The target is subunit C of a bacterial NADH-quinone oxidoreductase. Its binding site combines a largely hydrophobic stretch of β-sheet, neighbouring helices with acidic and nonpolar side chains, and extended loops.

Target sequence: MMKEDRLLNLKSKLSTFDAEFTEVNGSPAVYIDKSRIIEACRVLKEDESLKFVSLVDSVSVDRFTKKDRYEMIYNLVSIEFNERIFVKIRLDSQKPEMESLCSVWESANWYEREAYDMIGINFINHPDLRRMYMPEYFEYHPLRKDFPLMGIPDSLPLPNK

The starting minibinder has 66 residues: GEVVDVEDNGFRYRITRERARAKDGSEEIDVYLVEIVDPDGNQYFVYLHPMPSHEAALEKVKRIFQ

Structure prediction before any mutation:
């Protein structure tokens, strides 16, 4: 868990990005608008009081909502300060796209290809964004296409929000 | 695919294993679709690969949603 003075410093360093802070499993999480994501991520990585030099994991999420349906989550670690944060970006339901974070962390490459291949999120300026897999069942899953039915037997109902 | 249902800490998870093939035909992998319902009833879907098991997929999702 990040100490209170460290969290205040993080909030201060991100103060110009209209960042919305929440919490994930005892770690800070921050929503940042996609139009500001590269700039914010450079602060997170390069600021001497932060140094989130490691992108250790990423996940793409279908929020199953009518608006801002898709979300990218990046798990960042500062080795020097032994701290973890999650950066979250909400993406458009009809045209989910954002700038690739490969220019900040090279390790974003694979996670972004995974998100593109599985959900269809486009990553602008990604060095090698192409489909990697041809899954037999993916064309019917809600995560690959905006599917009007559930797409998975016995799944929860379709979005109504 | 093989389906596992788990309830943990007020969250409900349904983990489905599916098979995918590399576009060049070089390998086949398991992909895990995780359906998540949080304590407020909000629903989310996540695809994960590569994953060795339903348990590994669940643990990764728990780190992100709980």
């Amino acid at each position: 868990m990040m100490k209170e003075d460290r969290l205040l410093n993080l909030k201060s360093k991100l103060s110009t990005f209209d960042a919305e802070f929440t919490e994930v499993n005892g770690s800070p999480a921050v929503y940042i608008d996609k139009s500001r994501i590269i700039e914010a991520c450079r602060v997170l990585k390069e600021d001497e009081s932060l140094k989130f030099v490691s992108l250790v994991d990423s996940v793409s999420v279908d929020r199953f909502t009518k608006k801002d349906r898709y979300e990218m989550i990046y798990n960042l670690v500062s080795i020097e300060f032994n701290e973890r944060i999650f950066v979250k970006i909400r993406l458009d339901s009809q045209k989910p796209e954002m700038e690739s974070l490969c220019s900040v962390w090279e390790s974003a490459n694979w996670y972004e290809r995974e998100a593109y291949d599985m959900i269809g999120i486009n990553f602008i300026n990604h060095p090698d964004l192409r489909r990697m897999y041809m899954p037999e069942y993916f064309e019917y899953h809600p995560l690959r296409k905006d599917f009007p039915l559930m797409g998975i037997p016995d799944s929860l109902p379709l979005p109504n929000k | 695919g093989e389906v596992v249902d788990v309830e943990d800490n007020g969250f409900r998870y349904r983990i489905t294993r599916e098979r995918a093939r590399a576009k060049d035909g070089s390998e086949e992998i398991d992909v895990y679709l995780v359906e998540i319902v949080d304590p407020d009833g909000n629903q989310y879907f996540v695809y994960l690969h590569p994953m060795p098991s339903h348990e590994a997929a669940l643990e990764k999702v728990k780190r992100i949603f709980q």

All structures and outcomes here are computed predictions, and real binding may differ. Each mutant is compared with the parent, the best design so far.

Binder E35, on strand 3, lies against target S155 and L156 and hydrogen-bonds to the L156 backbone. Is E35->D predicted to be affinity-enhancing, affinity-reducing or neutral? Neutral, so the parent stays. The binder shifts and the shorter aspartate only grazes target M150, which suggests that the lost loop contacts contribute little.

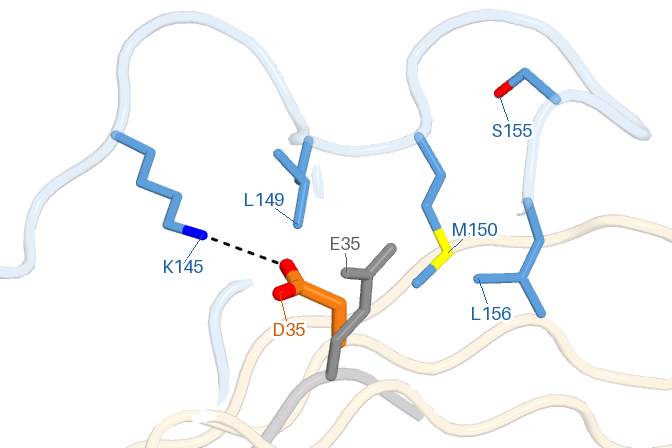
Binder E35->D near target M150, S155 and L156, with the old side chain gray, the new one orange and target residues blue. Here and below, any dashes link polar atoms that lie close in one sampled model; a bond that most other predictions lack is treated as absent in the text.

Binder N42, on strand 4, just brushes target K161. Is predicted binding diminished in the N42->H mutant? No, it is about the same, and the parent stands. Histidine finds no lasting partner, and there was probably little here to lose.

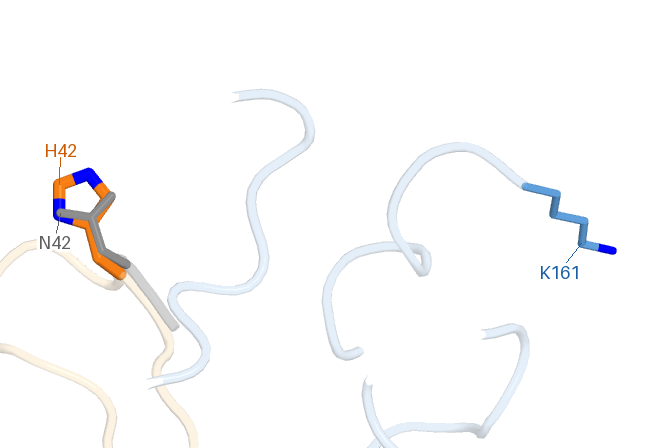
Binder N42->H with target K161.

Binder E18, on strand 2, touches target H141. Binder H49, on strand 4, meets target E114, M118 and Y133, with a backbone hydrogen bond to E114. Do E18->W and H49->L together raise predicted binding? They don't; they lower it, and the mutant is dropped. Tryptophan rests against target Y137, while leucine keeps the histidine's partners. These contacts neither explain the loss nor single out a substitution.

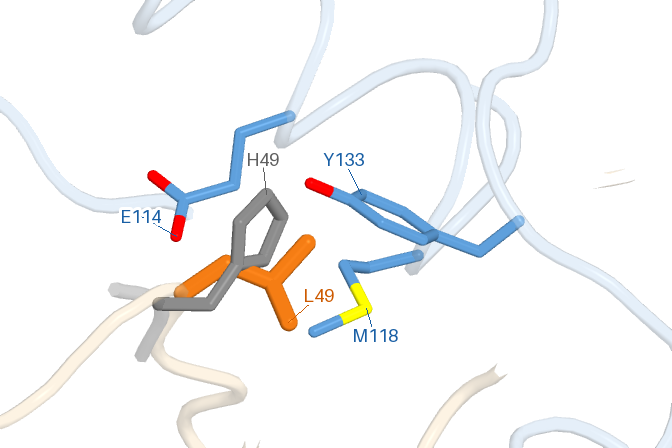
Binder H49->L with target E114, M118 and Y133.

On the binder's helix, I64 sits against target V59 and I73. Which way does predicted affinity move with I64->L? It stays put, as does the parent. Leucine keeps target V59 and trades I73 for F86, apparently an even exchange between hydrophobic side chains of equal size.

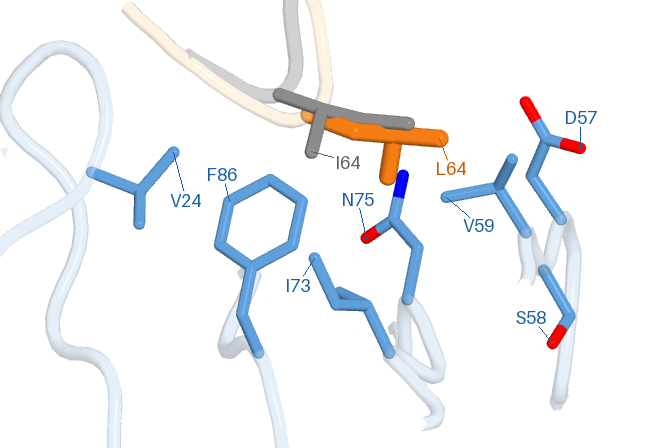
Binder I64->L with target V59, I73 and F86.

Binder R14, on strand 2, leans on target D154 and hydrogen-bonds to its backbone. Does R14->K make the modelled binder stickier? No, about equally sticky, so arginine stays. Lysine keeps the charge but makes no regular contact, implying that this hydrogen bond matters little.

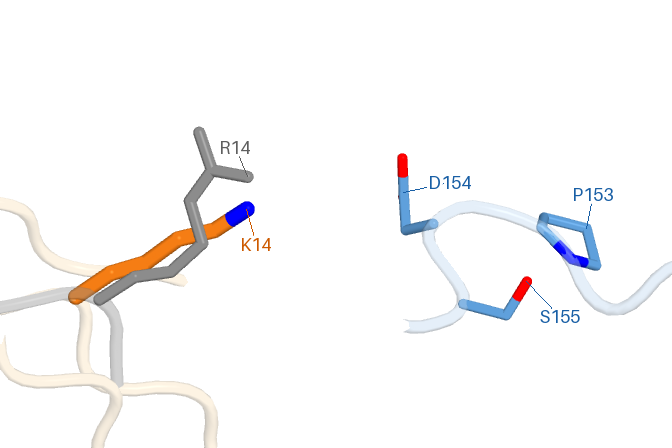
Binder R14->K with target P153, D154 and S155.

Binder E18 touches target H141, binder loop residue E27 hydrogen-bonds to target Y133, and binder Y47, on strand 4, meets target M118 and H141. Do E18->R, E27->D and Y47->R make the predicted association less stable? Yes, far less stable, and none is kept.

In a shifted pose, binder R18 hydrogen-bonds to the target L149 backbone, while binder D27 loses contact. Binder R47 forms a salt bridge with target E114 but also lies against target M118 and L143. Charge beside those nonpolar residues may be costly, though any of the substitutions could be responsible.

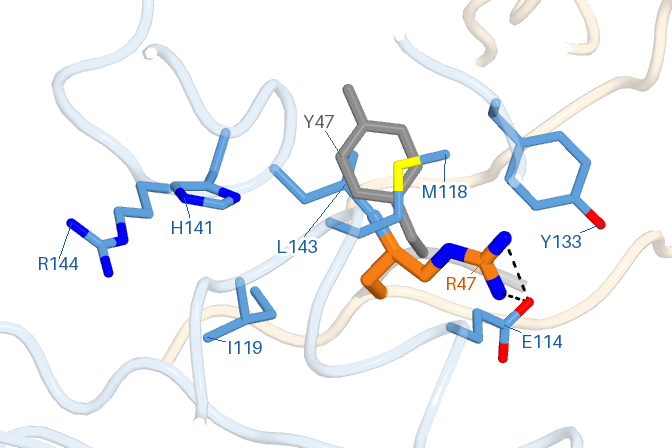
Binder Y47->R with target E114, M118, H141 and L143.

Return to binder I64, resting on target V59 and I73. Is I64->F expected to enhance affinity, reduce it or leave it alone? It greatly enhances predicted affinity, and this mutant becomes the parent. Phenylalanine spreads across target D57, S58, V59, I73, N75 and F86, and binder R63 gains a salt bridge with target D57. That bridge also appeared with leucine, to no benefit, so the likelier cause is the larger side chain covering more of the target's sheet.

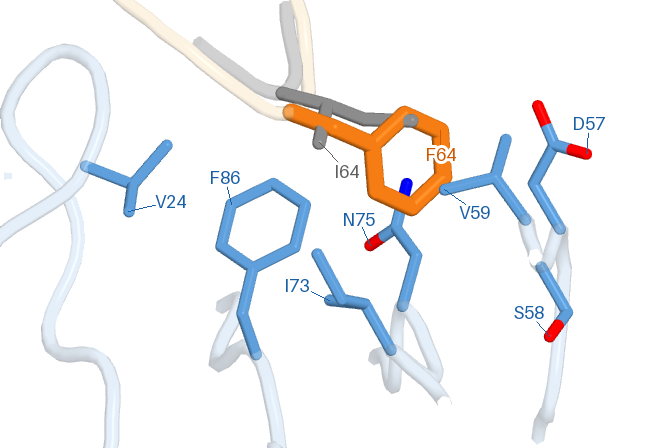
Binder I64->F with target D57, S58, V59, I73, N75 and F86.

Binder F64 now covers that patch, and its helix neighbour K60 touches target V59 and forms a salt bridge with target D57. Binder D5, on strand 1, has no regular partner. Is predicted binding diminished by D5->F, K60->R and F64->M? No, it holds level, and the parent is retained.

The pose shifts, and binder F5 reaches target P157 and L158. Binder R60 pairs with target D57 and E114, while methionine covers the same residues as the ring it replaces. A long, flexible hydrophobe may therefore serve here, although gains and losses could be cancelling.

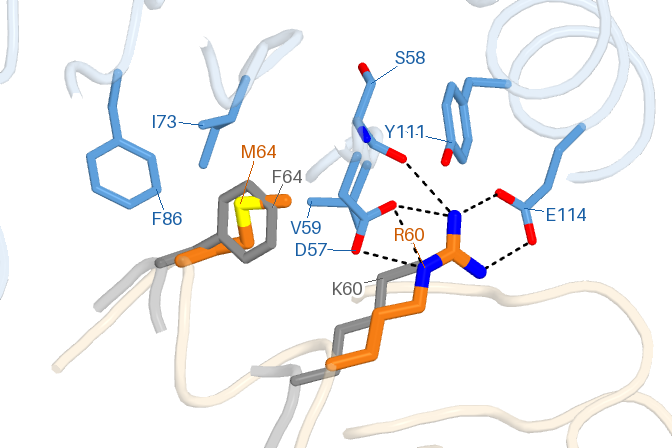
Binder F64->M and K60->R with target D57, V59, I73, F86 and E114.

On strand 4, binder F45 pairs backbones with target D62 and touches target F64 and L149. Binder H49 meets target W110, M118 and Y133 and hydrogen-bonds to E114. Do F45->L and H49->L raise predicted binding? They don't; it is flat, and the parent stays. Both leucines keep the backbone hydrogen bonds, though contacts with target L149 and W110 and the side-chain bond to E114 go. The backbone bonds and remaining nonpolar contacts seem sufficient.

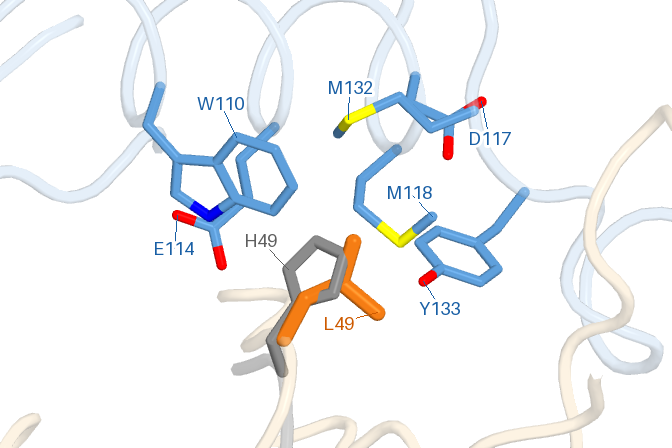
Binder H49->L with target W110, E114, M118 and Y133.

Binder loop residue K23 only skims target R131, M132 and Y133. Binder Y47 rests on target M118 and I119, and binder H49 sits as before. Where does predicted affinity go with K23->V, Y47->P and H49->L? Upward, and all three pass into the new parent.

The binder shifts, and valine settles along target R131 through M134, pairing backbones with M132. Proline keeps the tyrosine's partners, and leucine holds target E114 and M118. A better-seated loop is a plausible reason, but no substitution can be credited alone.

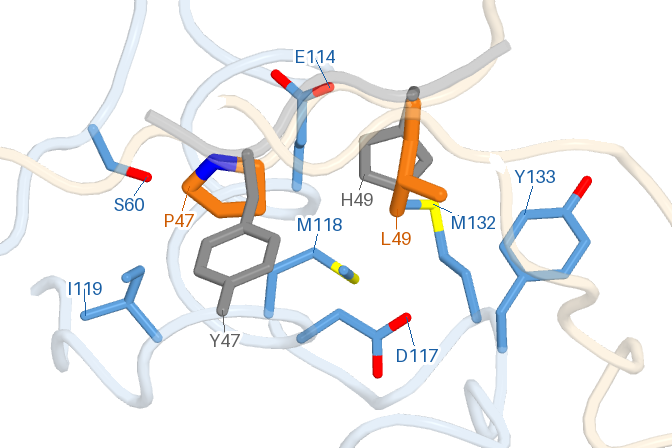
Binder H49->L and Y47->P with target E114, M118, I119 and Y133.

In this parent, binder F45 touches target D62, F64 and I119. Does F45->L alone make the modelled binder stickier? No, about equally sticky, and phenylalanine remains. Leucine preserves the backbone pairing with target D62 and the contact with target F64, so the binder's ring appears dispensable.

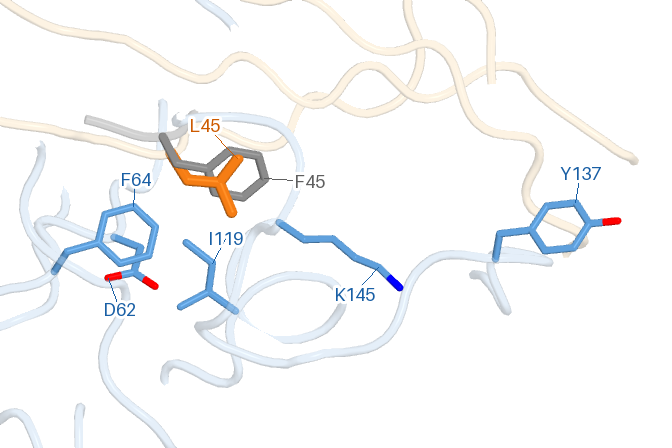
Binder F45->L with target D62, F64 and I119.

Binder D5 still lacks a partner, while binder loop residue P50 rests against target W110. Do D5->Y and P50->A make the predicted association less stable? No, it becomes more stable, and both are carried forward.

Tyrosine lies against target F147, joined by binder R14, while alanine hardly reaches target W110. Binder V31 and L49 regain target M118 and Y133, respectively. The new aromatic contact may anchor the target's loop, or removing proline may let the binder settle; this mutant cannot separate the two.

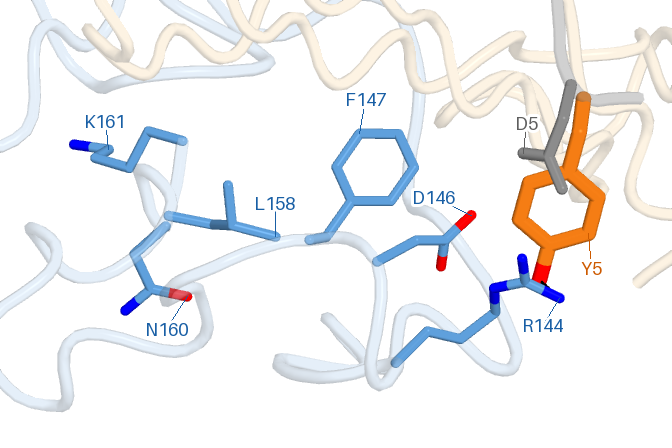
Binder D5->Y with target R144, D146 and F147.

Binder R14 now touches target F147. Also on strand 2, binder R21 pairs backbones with target M134 and forms a salt bridge with target E136. Is the mutant with R14->D and R21->W predicted to be affinity-enhancing, affinity-reducing or neutral? Neutral, and neither is kept. Aspartate loses contact, while tryptophan keeps the backbone pairing and both touches and hydrogen-bonds to target E136. Neither positive charge seems essential.

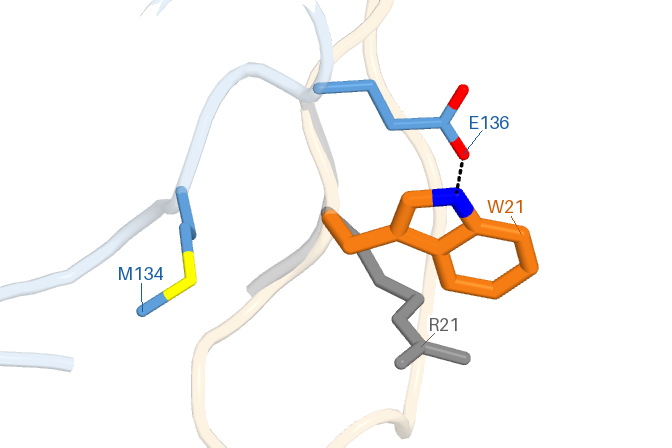
Binder R21->W with target M134 and E136.

Consider binder R14 again, still beside target F147. Is predicted binding diminished by R14->P? Yes, severely, and the parent stands. The mutant cannot be placed reliably on the target, so its contacts are unknown. Because lysine and aspartate were tolerated, the likely trouble is the backbone: proline lacks an amide hydrogen and may distort strand 2.

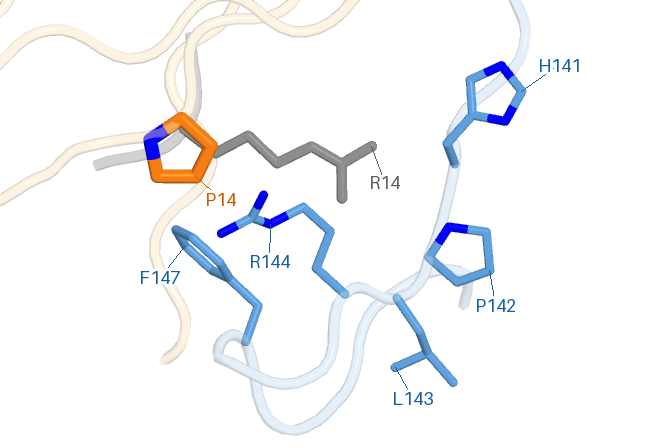
Binder R14->P, with the mutant laid onto the parent's pose, near target H141, R144 and F147.

Binder E27 touches and hydrogen-bonds to target Y133. Binder K60 lies along target D57 and V59 and hydrogen-bonds to the S58 backbone. Do E27->M and K60->G raise predicted binding? No, they lower it, and both are discarded. Neither new residue stays in touch with the target. The lost contacts could explain this, and glycine may also loosen the helix, but each substitution's share is unknown.

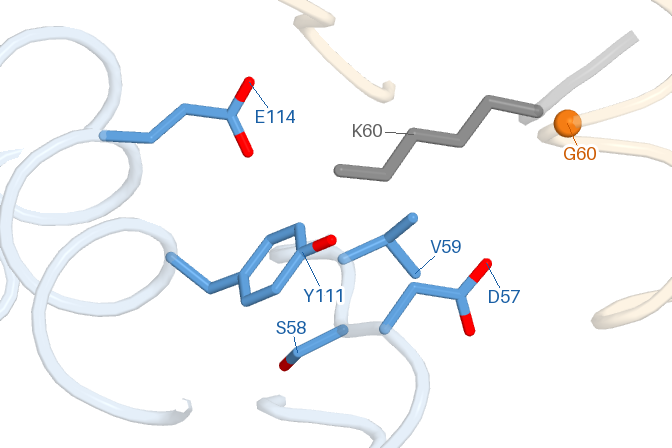
Binder K60->G with target D57, S58 and V59.

Binder V23 holds target R131 through M134. On strand 4, binder Q43 touches target F64 and hydrogen-bonds to the L149 backbone, while binder Y44 rests on target V61 and R63. Which way does predicted affinity move with V23->A, Q43->P and Y44->E? Sharply downward, so the parent stays.

In an altered pose, alanine merely grazes target P135 and Y137, proline brushes target K145, and glutamate has no steady partner. Weakening the loop and strand anchors together probably unseats the binder, though the blame cannot be divided.

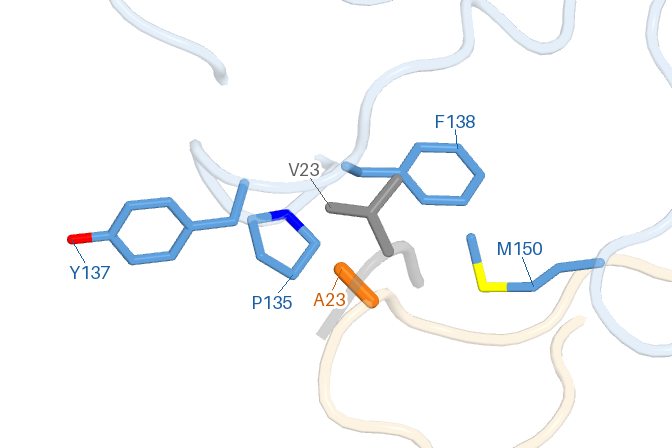
Binder V23->A, with the parent laid onto the new pose, near target P135 and Y137.

Binder R12, on strand 2, skims target F147, and binder E28, on strand 3, sits near the like-charged target E136. Binder Q43 still engages target F64 and L149. Do R12->F, E28->R and Q43->M make the modelled binder stickier? No, about equally sticky, and the parent is kept. Arginine turns the repulsion into a salt bridge, but phenylalanine only brushes target S155, and methionine only grazes target D62, R63 and F64. Better charge pairing may offset the lost hydrogen bond.

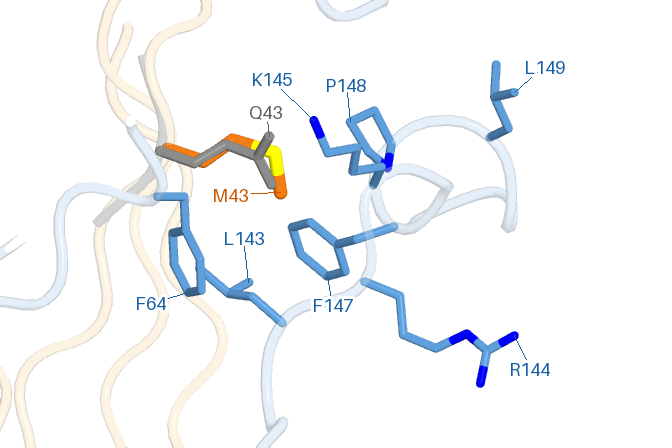
Binder Q43->M with target F64, F147 and L149.

The best design overall carries D5->Y, K23->V, Y47->P, H49->L, P50->A and I64->F, and is predicted to bind far better than the start.

Final sequence: GEVVYVEDNGFRYRITRERARAVDGSEEIDVYLVEIVDPDGNQYFVPLLAMPSHEAALEKVKRFFQ

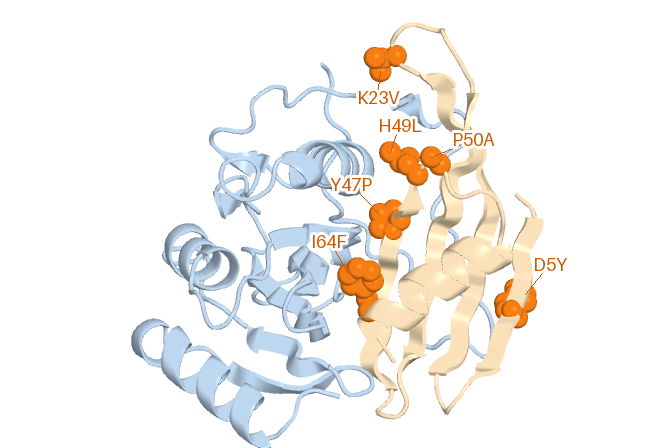
The final complex, with the target pale blue, the binder pale orange and side chains that differ from the start as orange spheres.

What, then, does this target want? The predictions most clearly favor a large hydrophobic side chain at binder position 64, covering target V59, I73 and F86. Phenylalanine far outdoes isoleucine, leucine does not, and methionine may serve. They also favor backbone hydrogen bonds from binder positions 45 and 49 to target D62 and E114, and from positions 21 and 23 to target M134 and M132. Position 45 accepts either phenylalanine or leucine.

On evidence from combined substitutions, the predictions favor binder V23 along the target loop, nonpolar binder P47 and L49 over target M118, and binder Y5 against target F147, accompanied by A50 in the binder. They also favor keeping binder E27, K60 and Q43 for their hydrogen bonds, and binder Y44 against target V61.

They disfavor proline at binder position 14, although it is accommodated at 47. They also disfavor the combinations that put tryptophan at binder position 18, arginine at 47 or glycine at 60, or that shrink 23 while disrupting 43 and 44. An extra salt bridge is not, by itself, a reliable sign of better predicted binding.